Designing a minibinder against a bacterial cytoplasmic protein

The surface to be covered lies on a bacterial cytoplasmic protein and takes in several strands, a loop and one side of a helix, with a mixture of nonpolar and charged side chains. Nothing here has been assayed: every structure and every effect on binding is a model's prediction.

Target sequence: MSEAEGKEKLQMSMDPNNLYREDIFTDFKVGRIRQLTPVRVDGGPDKNRKLVFIGETQVRISTNDIIPVQCDIDARNLMEAIEKFPEAVHLQMDRMVKEAQELKRQSESRIIVPGK

Starting binder, 63 residues: SKLAALLLLAGYRRFMSSDNGSFSAIDEGRPVRYDLSDPEDRRRGEAWKLRLIARAIEEDEAQ

Structure prediction before any mutation:
């Protein structure tokens, strides 16, 4: 096998038409917001693409367990992203809880019932 | 849900501040690190989160 085929990450060409400037904001309390601002290759703003906001936090799910959570925040600017952050986290957690419940239910239904 | 309403992150000064898309966990008693830029690690990390959530749901329902 060639060395290139053994290293799945060998394509390193950066796409000049898909550039973002990333800013990270934190209040040192609840988490952080990553703001992805689309830019042209000359560094100027790309008005044809929308800002992207990603919320990141840790959520305690039991006495001893904390998980990292990432969620998209549907916002047009940082203030709106800050305002929507709690709801976005809750919606993401609700989706994960429902997925966990469904997987638990599917695992239980695949259990062979003795004598039946 | 009641469980989701109880899930709060309080007092944490920085969430994964130095690990640009990676996190550390204890999975079945072993320390592991999931690199979210790696598709395989993303799958393993997601499965780990779902197992912990499912366990938390069972413990809450047992009370």
């Amino acid at each position: 096998m060639s060395e290139a085929e053994g290293k799945e990450k060998l394509q390193m060409s950066m796409d000049p038409n898909n550039l973002y400037r990333e800013d990270i904001f934190t209040d040192f309390k609840v988490g952080r917001i990553r703001q992805l601002t689309p830019v042209r290759v000359d560094g100027g703003p790309d008005k044809n693409r929308k800002l992207v906001f990603i919320g990141e936090t840790q959520v305690r799910i039991s006495t001893n367990d904390i998980i990292p959570v990432q969620c998209d925040i549907d916002a047009r600017n940082l203030m709106e992203a800050i305002e929507k952050f709690p709801e976005a986290v809750h919606l993401q957690m609700d989706r994960m809880v429902k997925e966990a419940q469904e997987l638990k239910r599917q695992s239980e239904s695949r259990i062979i019932v003795p004598g039946k | 849900s009641k469980l989701a309403a109880l899930l709060l992150l309080a007092g944490y000064r920085r969430f994964m501040s130095s690990d640009n898309g990676s996190f550390s966990a204890i999975d079945e008693g072993r320390p592991v690190r999931y690199d979210l830029s790696d598709p395989e690690d993303r799958r393993r990390g997601e499965a780990w989160k779902l197992r912990l959530i499912a366990r938390a749901i069972e413990e809450d329902e047992a009370q």

At each step a script edits the incumbent, the best design so far, and the variant is compared with it. Edited residues always belong to the binder, and the residues they touch belong to the target.

Problem 1. The starting design has no reliable placement on the target, so its contacts are unknown. Give a verdict on L3->F + L9->H + F15->V, in the first helix and the loop after it: tighter, looser or the same predicted binding?

Solution. About the same. The variant cannot be placed reliably either, and the incumbent stays.

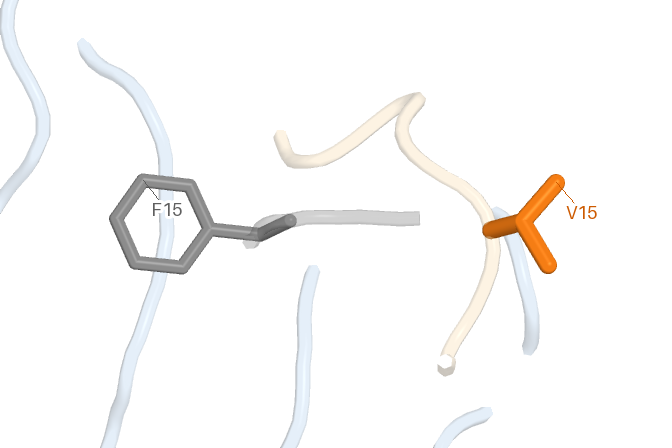
F15->V, with no target residue near enough to draw; close-ups show the old side chain in gray, the new in orange and target residues in blue. Here and below, any dashes link polar atoms that lie close in one sampled model; only those that persist from model to model count as bonds in the text.

Problem 2. Is predicted binding better after L7->W + W48->V + L52->N? The first sits in the loop and the others in the second helix, all without known partners.

Solution. No, it is worse, and the edits are dropped. The pose remains uncertain, so contacts offer no explanation.

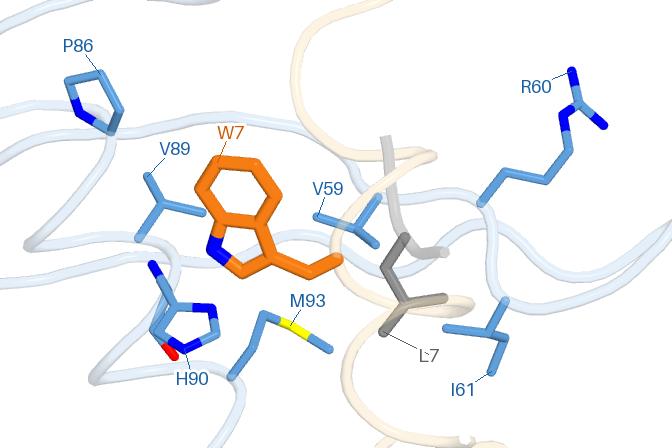
L7->W near target V59, I61, H90 and M93.

Problem 3. Loop residue S17 is small and polar, with no known partner. Claim: S17->M gives a better predicted binder. Agree or disagree?

Solution. Agree, and it becomes the incumbent. A credible pose appears, in which M17 rests against E56 and P68 and hydrogen-bonds through its backbone to R32. The long, flexible side chain probably anchors the loop on a surface serine cannot reach.

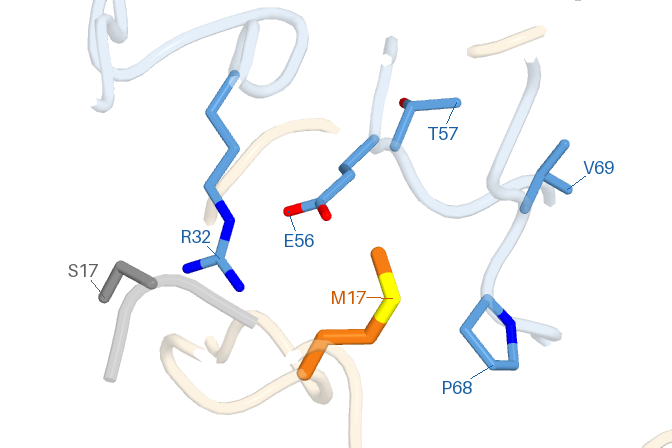
S17->M among target R32, E56, T57, P68 and V69.

Problem 4. L6, in the first helix, grazes V59, R60 and I61. I53, in the second, lies against I67, M96, V97 and A100. Could L6->A + I53->L weaken the interaction?

Solution. Yes, it is predicted to, and the incumbent stays. The pose becomes uncertain again. That nonpolar patch may need isoleucine's particular branching, though the shortened position 6 could also be responsible.

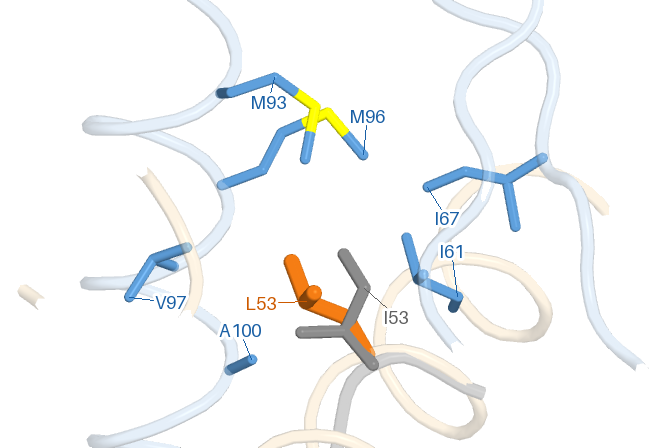
I53->L near target I67, M96, V97 and A100.

Problem 5. In the loop, M16 covers Q58, I66, I67 and P68, while M17 meets E56 and P68. Helical A56 touches I61. Is binding lost with M16->Y + M17->A + A56->W?

Solution. Yes, modelled binding declines, and the edits are discarded. No dependable pose remains. Two bulky rings may crowd the interface while alanine leaves a gap, but their effects cannot be separated.

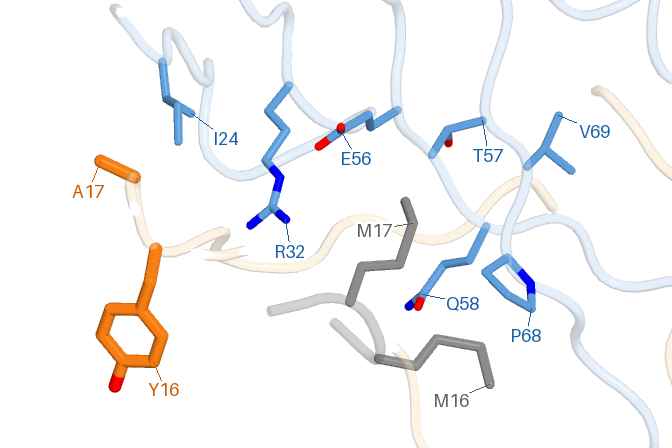
M16->Y + M17->A, laid onto the earlier pose, near target R32, E56, Q58 and P68.

Problem 6. In the loops, L8 brushes V59 and N20 brushes R34; helical L52 lies on I67. Does L8->E + N20->D + L52->M make predicted binding tighter, looser or the same?

Solution. Tighter, and all three edits are kept. E8 forms a salt bridge and a backbone-to-backbone hydrogen bond with R60. M52 reaches D65 as well as I67, while D20 still only brushes R34. Binder D19 gains a salt bridge with target R32, although binder L50 leaves target A100. Pairing acids with the target's arginines plausibly helps, but no edit is tested alone.

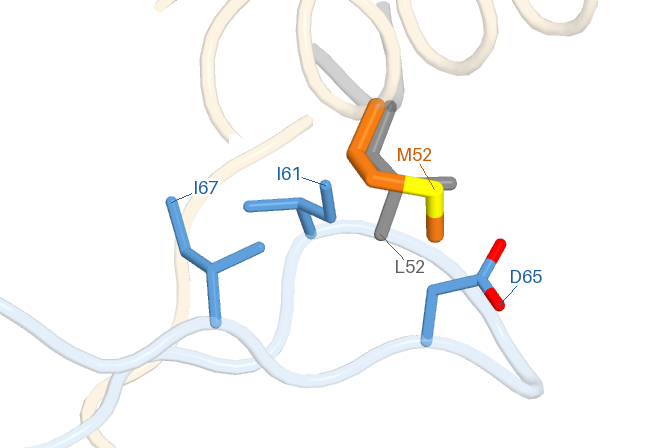
L52->M beside target I61, D65 and I67.

Problem 7. M17 now spans E56, T57, P68 and Q70. Is predicted binding better after M17->V?

Solution. No, it is worse, so methionine stays. Valine retains only P68. Binder D19 picks up target I24, but binder M16 loses its backbone hydrogen bond to Q58, and binder I57 leaves Q101. Being nonpolar is apparently insufficient here without length.

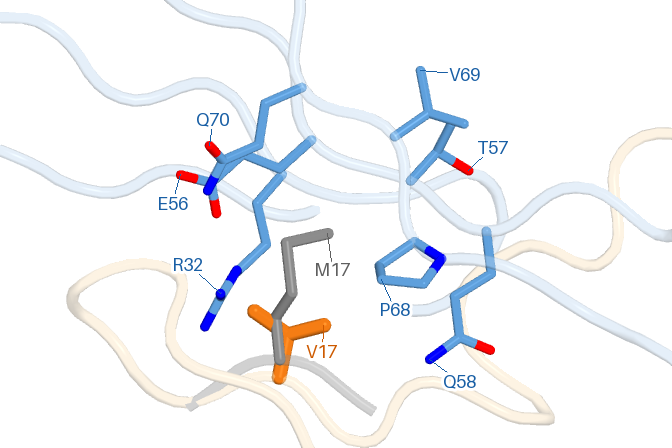
M17->V near target E56, T57, P68 and Q70.

Problem 8. M17 has those same partners, and helical A54 just reaches A100. Claim: M17->A + A54->R improves predicted binding. Agree or disagree?

Solution. Disagree; it is expected to bind worse and is set aside. R54 lies against K104 and hydrogen-bonds to S107, but A17 merely skims R32. Binder R13 and M16 lose their backbone hydrogen bonds to Q58, and binder Y12 leaves T26. As with valine, a short residue at 17 seems to unsettle the loop.

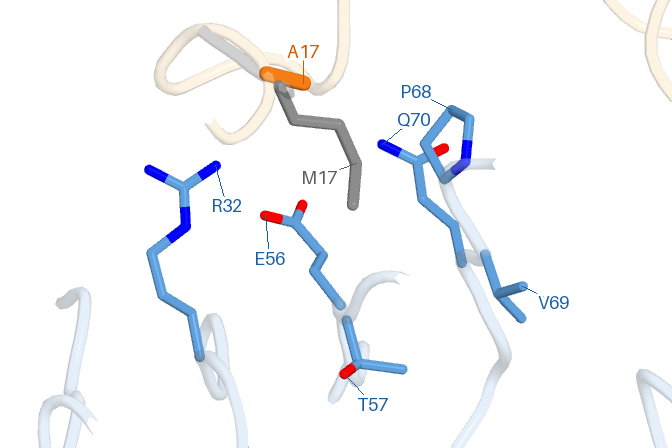
M17->A near target R32, E56, P68 and Q70.

Problem 9. Loop residue L7 rests on V59 and M93. In the second helix, I53 covers I67, M96, V97 and A100, and E61 forms a salt bridge with K104. Could L7->R + I53->V + E61->V weaken the interaction?

Solution. Yes, predicted binding falls sharply, and the incumbent stands. R7 shifts to H90, V53 no longer reaches I67, and V61 has no lasting partner. Binder R13 also loses its hydrogen bond to Q58. Since binder E58 takes over the bridge to K104, lost nonpolar packing is the likelier cause.

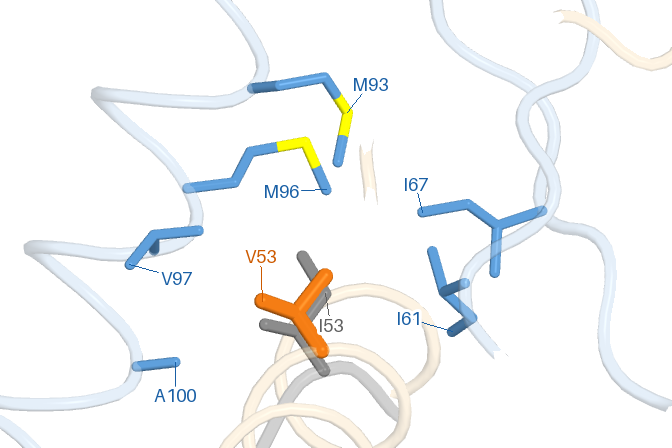
I53->V near target I67, M96, V97 and A100.

Problem 10. Loop residue R14 makes only glancing contact with Q58. Is binding lost when R14->D reverses its charge?

Solution. No, the model predicts a gain, and the edit is kept. D14 touches Q58 just as lightly, so contacts do not explain the result. A negative charge might suit a region bearing target K29, R32 and R60, but that is conjecture.

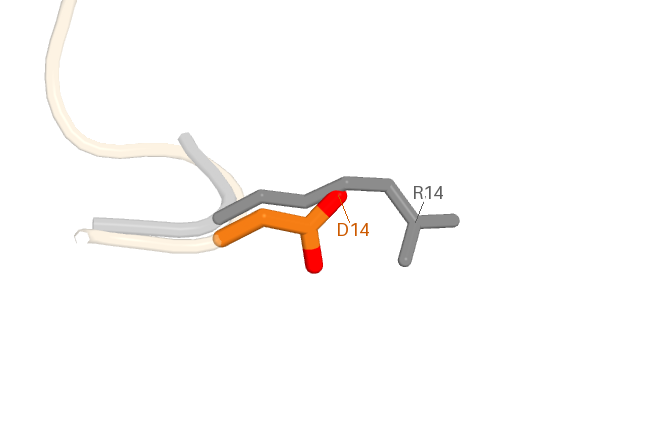
R14->D, with no target residue near enough to draw.

Problem 11. S24, on the binder's first strand, and E46 and D60, in its second helix, have no lasting target partners. What is the verdict on S24->D + E46->R + D60->A: tighter, looser or the same?

Solution. Tighter, by prediction, and all three go forward. R46 forms a salt bridge with E99, while D24 and A60 remain unengaged. Binder K49 gains a hydrogen bond to the backbone of P68 and binder M16 settles against Q58, though binder L3 leaves V97. Replacing an acid with a base near E99 is a plausible reason, but this step does not isolate it.

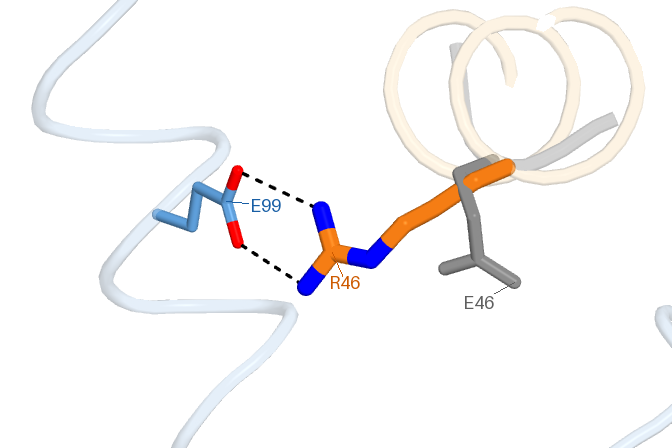
E46->R beside target E99.

Problem 12. Along the second helix, L50 lies against M96, E99 and L103, I57 against Q101, and E58 against K104. Is predicted binding better after L50->H + I57->V + E58->M?

Solution. No, it is far worse, and the edits are rejected. The model can no longer place the binder reliably. A polar ring at 50, a shorter side chain at 57 and a lost charge at 58 could each spoil the fit between the helices.

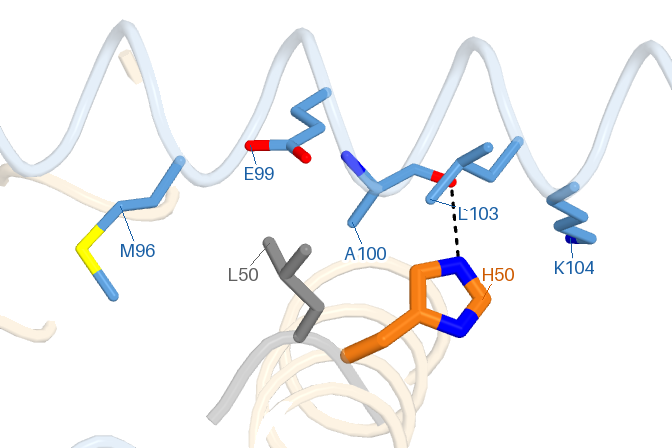
L50->H near target M96, E99, A100 and L103.

Problem 13. Loop residue L36 grazes Q70, and its neighbor S37 has no steady partner. Claim: L36->A + S37->N makes a better predicted binder. Agree or disagree?

Solution. Agree, and this is the new incumbent. Neither new residue holds on to the target. Binder M17 and W48 even lose contact with T57 and P68 respectively, and binder R55 loses its salt bridge with D65. The contacts leave this gain unexplained.

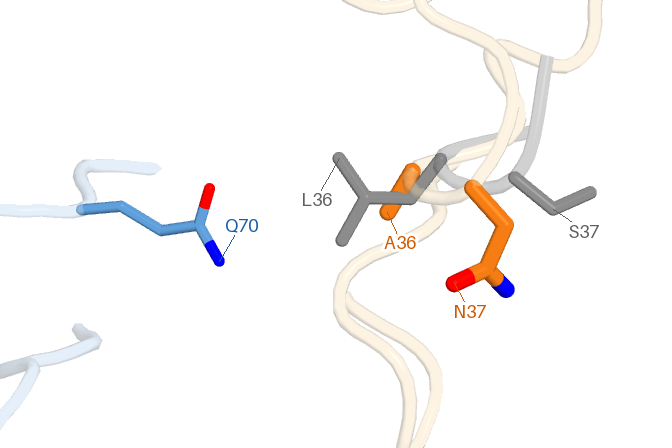
L36->A + S37->N near target Q70.

Problem 14. L50 sits against M96, E99, A100 and L103 on the target's helix. Could L50->S weaken the interaction?

Solution. Yes, the computed loss is large, and leucine stays. Serine touches only A100. Binder G11 loses its backbone pairing with Q58, although binder M17 regains a backbone hydrogen bond to R32. A small polar group probably leaves this largely greasy patch poorly covered.

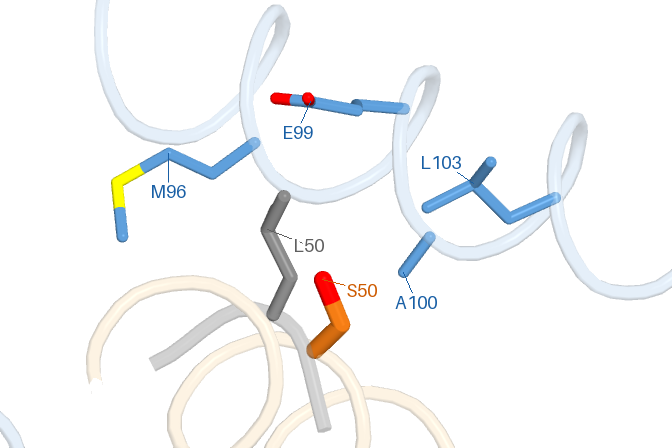
L50->S near target M96, E99, A100 and L103.

Problem 15. In the loop, G11 pairs backbone to backbone with Q58. M16 hydrogen-bonds to Q58 through its backbone and covers Q58, I66, I67 and P68. Is binding lost with G11->I + M16->V?

Solution. Yes, predicted binding drops steeply, and neither edit is kept. I11 only skims K29 and Q58, while V16 keeps its hydrogen bond but none of the packing. Binder Y12 leaves G31 and R32, and binder R13 loses its bond to Q58. Gains from binder M17 to R32 and binder E61 to K104 do not compensate. The loop may need glycine's flexibility, methionine's reach, or both.

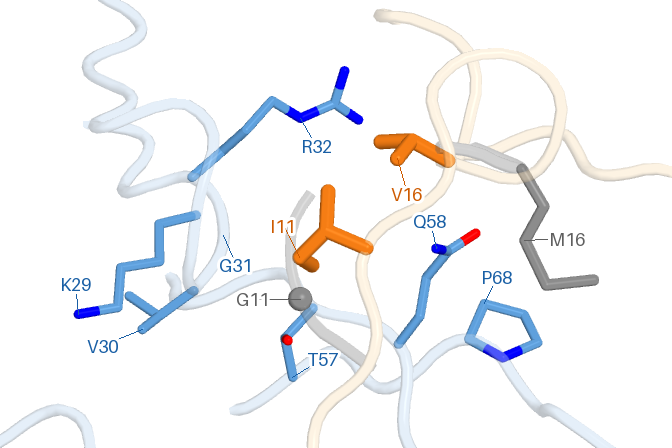
G11->I + M16->V near target K29, G31, R32, Q58 and P68.

Problem 16. L50 still rests on M96, E99, A100 and L103. Does L50->W give tighter, looser or the same predicted binding?

Solution. Much looser, so the incumbent remains. The variant has no trustworthy pose, and tryptophan is probably too bulky to lie between the helices. Taken with serine and histidine, this suggests that position 50 needs a medium-sized nonpolar side chain.

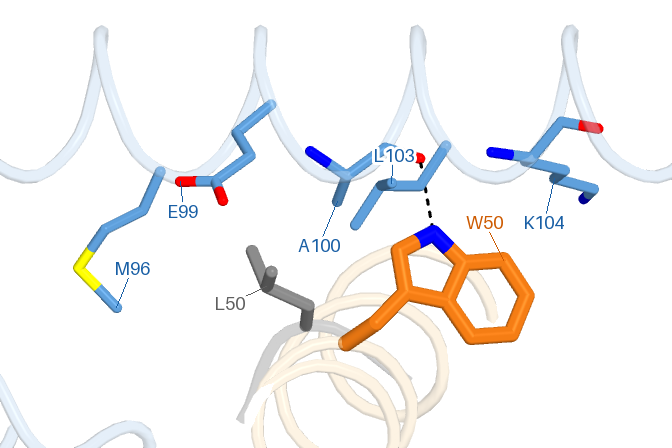
L50->W near target M96, E99, A100, L103 and K104.

Problem 17. F23, on the binder's first strand, lies against P68. Is predicted binding better after F23->H?

Solution. No, it is far worse, and phenylalanine stays. The binder's placement becomes uncertain. Proline offers a nonpolar face that likely suits phenylalanine better than the smaller, more polar histidine; the edit may also disturb the binder's own fold.

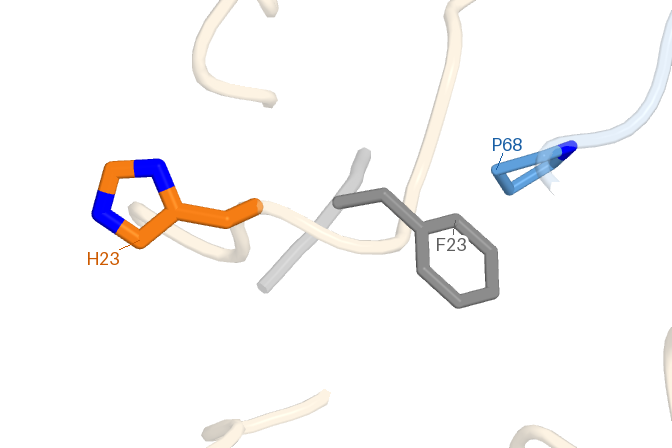
F23->H beside target P68.

Problem 18. Loop residue Y12 lies across T26, F28, K29, G31 and R32, and pairs with the backbone of K29. Helical E61 brushes K104. Claim: Y12->H + E61->K improves predicted binding. Agree or disagree?

Solution. Disagree; it is predicted to bind far worse, and the edits are dropped. No reliable pose survives. Histidine may cover the target's loop less well, and lysine may be repelled by K104, but the two effects are not separated.

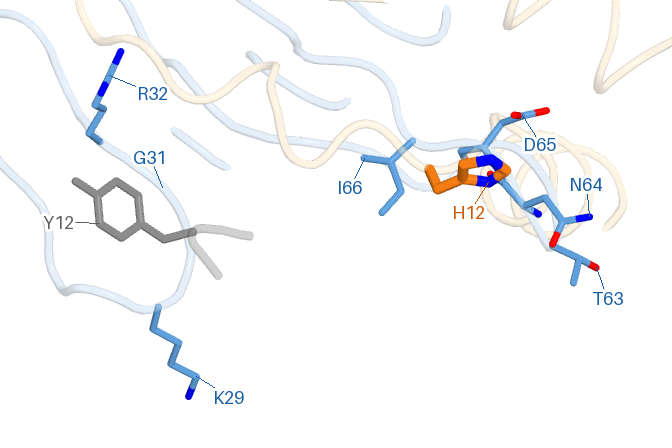
Y12->H, laid onto the earlier pose, near target K29, G31 and R32.

The best design is therefore the incumbent from step 13, carrying L8->E + R14->D + S17->M + N20->D + S24->D + L36->A + S37->N + E46->R + L52->M + D60->A. Its interface is modelled with confidence, and its predicted binding is far better than the start's.

Final binder: SKLAALLELAGYRDFMMSDDGSFDAIDEGRPVRYDANDPEDRRRGRAWKLRMIARAIEEAEAQ

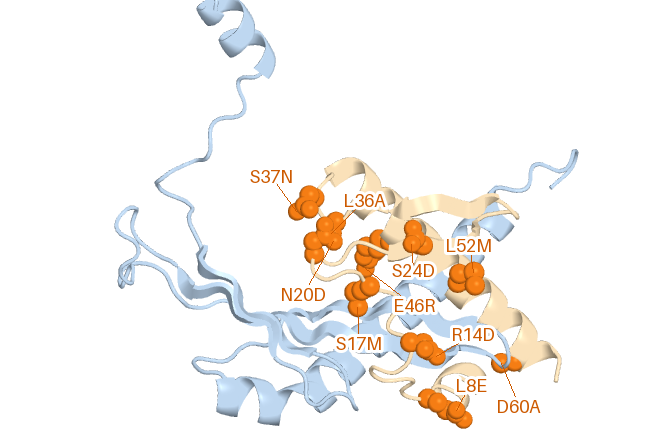
The final complex, with the target pale blue, the binder pale orange and side chains that differ from the start as orange spheres.

The predictions favor a binder that grips this target with both a loop and a helix. In the loop, the backbones of binder E8, A10, G11 and Y12 pair with those of target R60, Q58 and K29. Binder L7 covers target V59, I61 and M93, and Y12 spreads over the target's loop. Binder M16, M17 and F23 gather around target P68. Single edits support a long, flexible side chain at 17 and a nonpolar ring at 23.

On the binder's helix, the predictions favor leucine at 50, against target M96, A100 and L103, and isoleucine at 53, bridging target I67 and the target's helix. The evidence for 53, like that for 7, 11, 12 and 16, comes from combined edits and is less certain. Around these nonpolar contacts, the favored charges are complementary: binder D19 with target R32, and binder R46 with target E99. Aspartate is also preferred to arginine at binder position 14, for unclear reasons.

The changes to avoid, according to the model, are shortening position 17, putting histidine at 23, and making position 50 small and polar or very bulky. Edits that disturb the loop's hydrogen bonds to target Q58 also deserve caution, since those losses repeatedly accompany weaker predicted binding.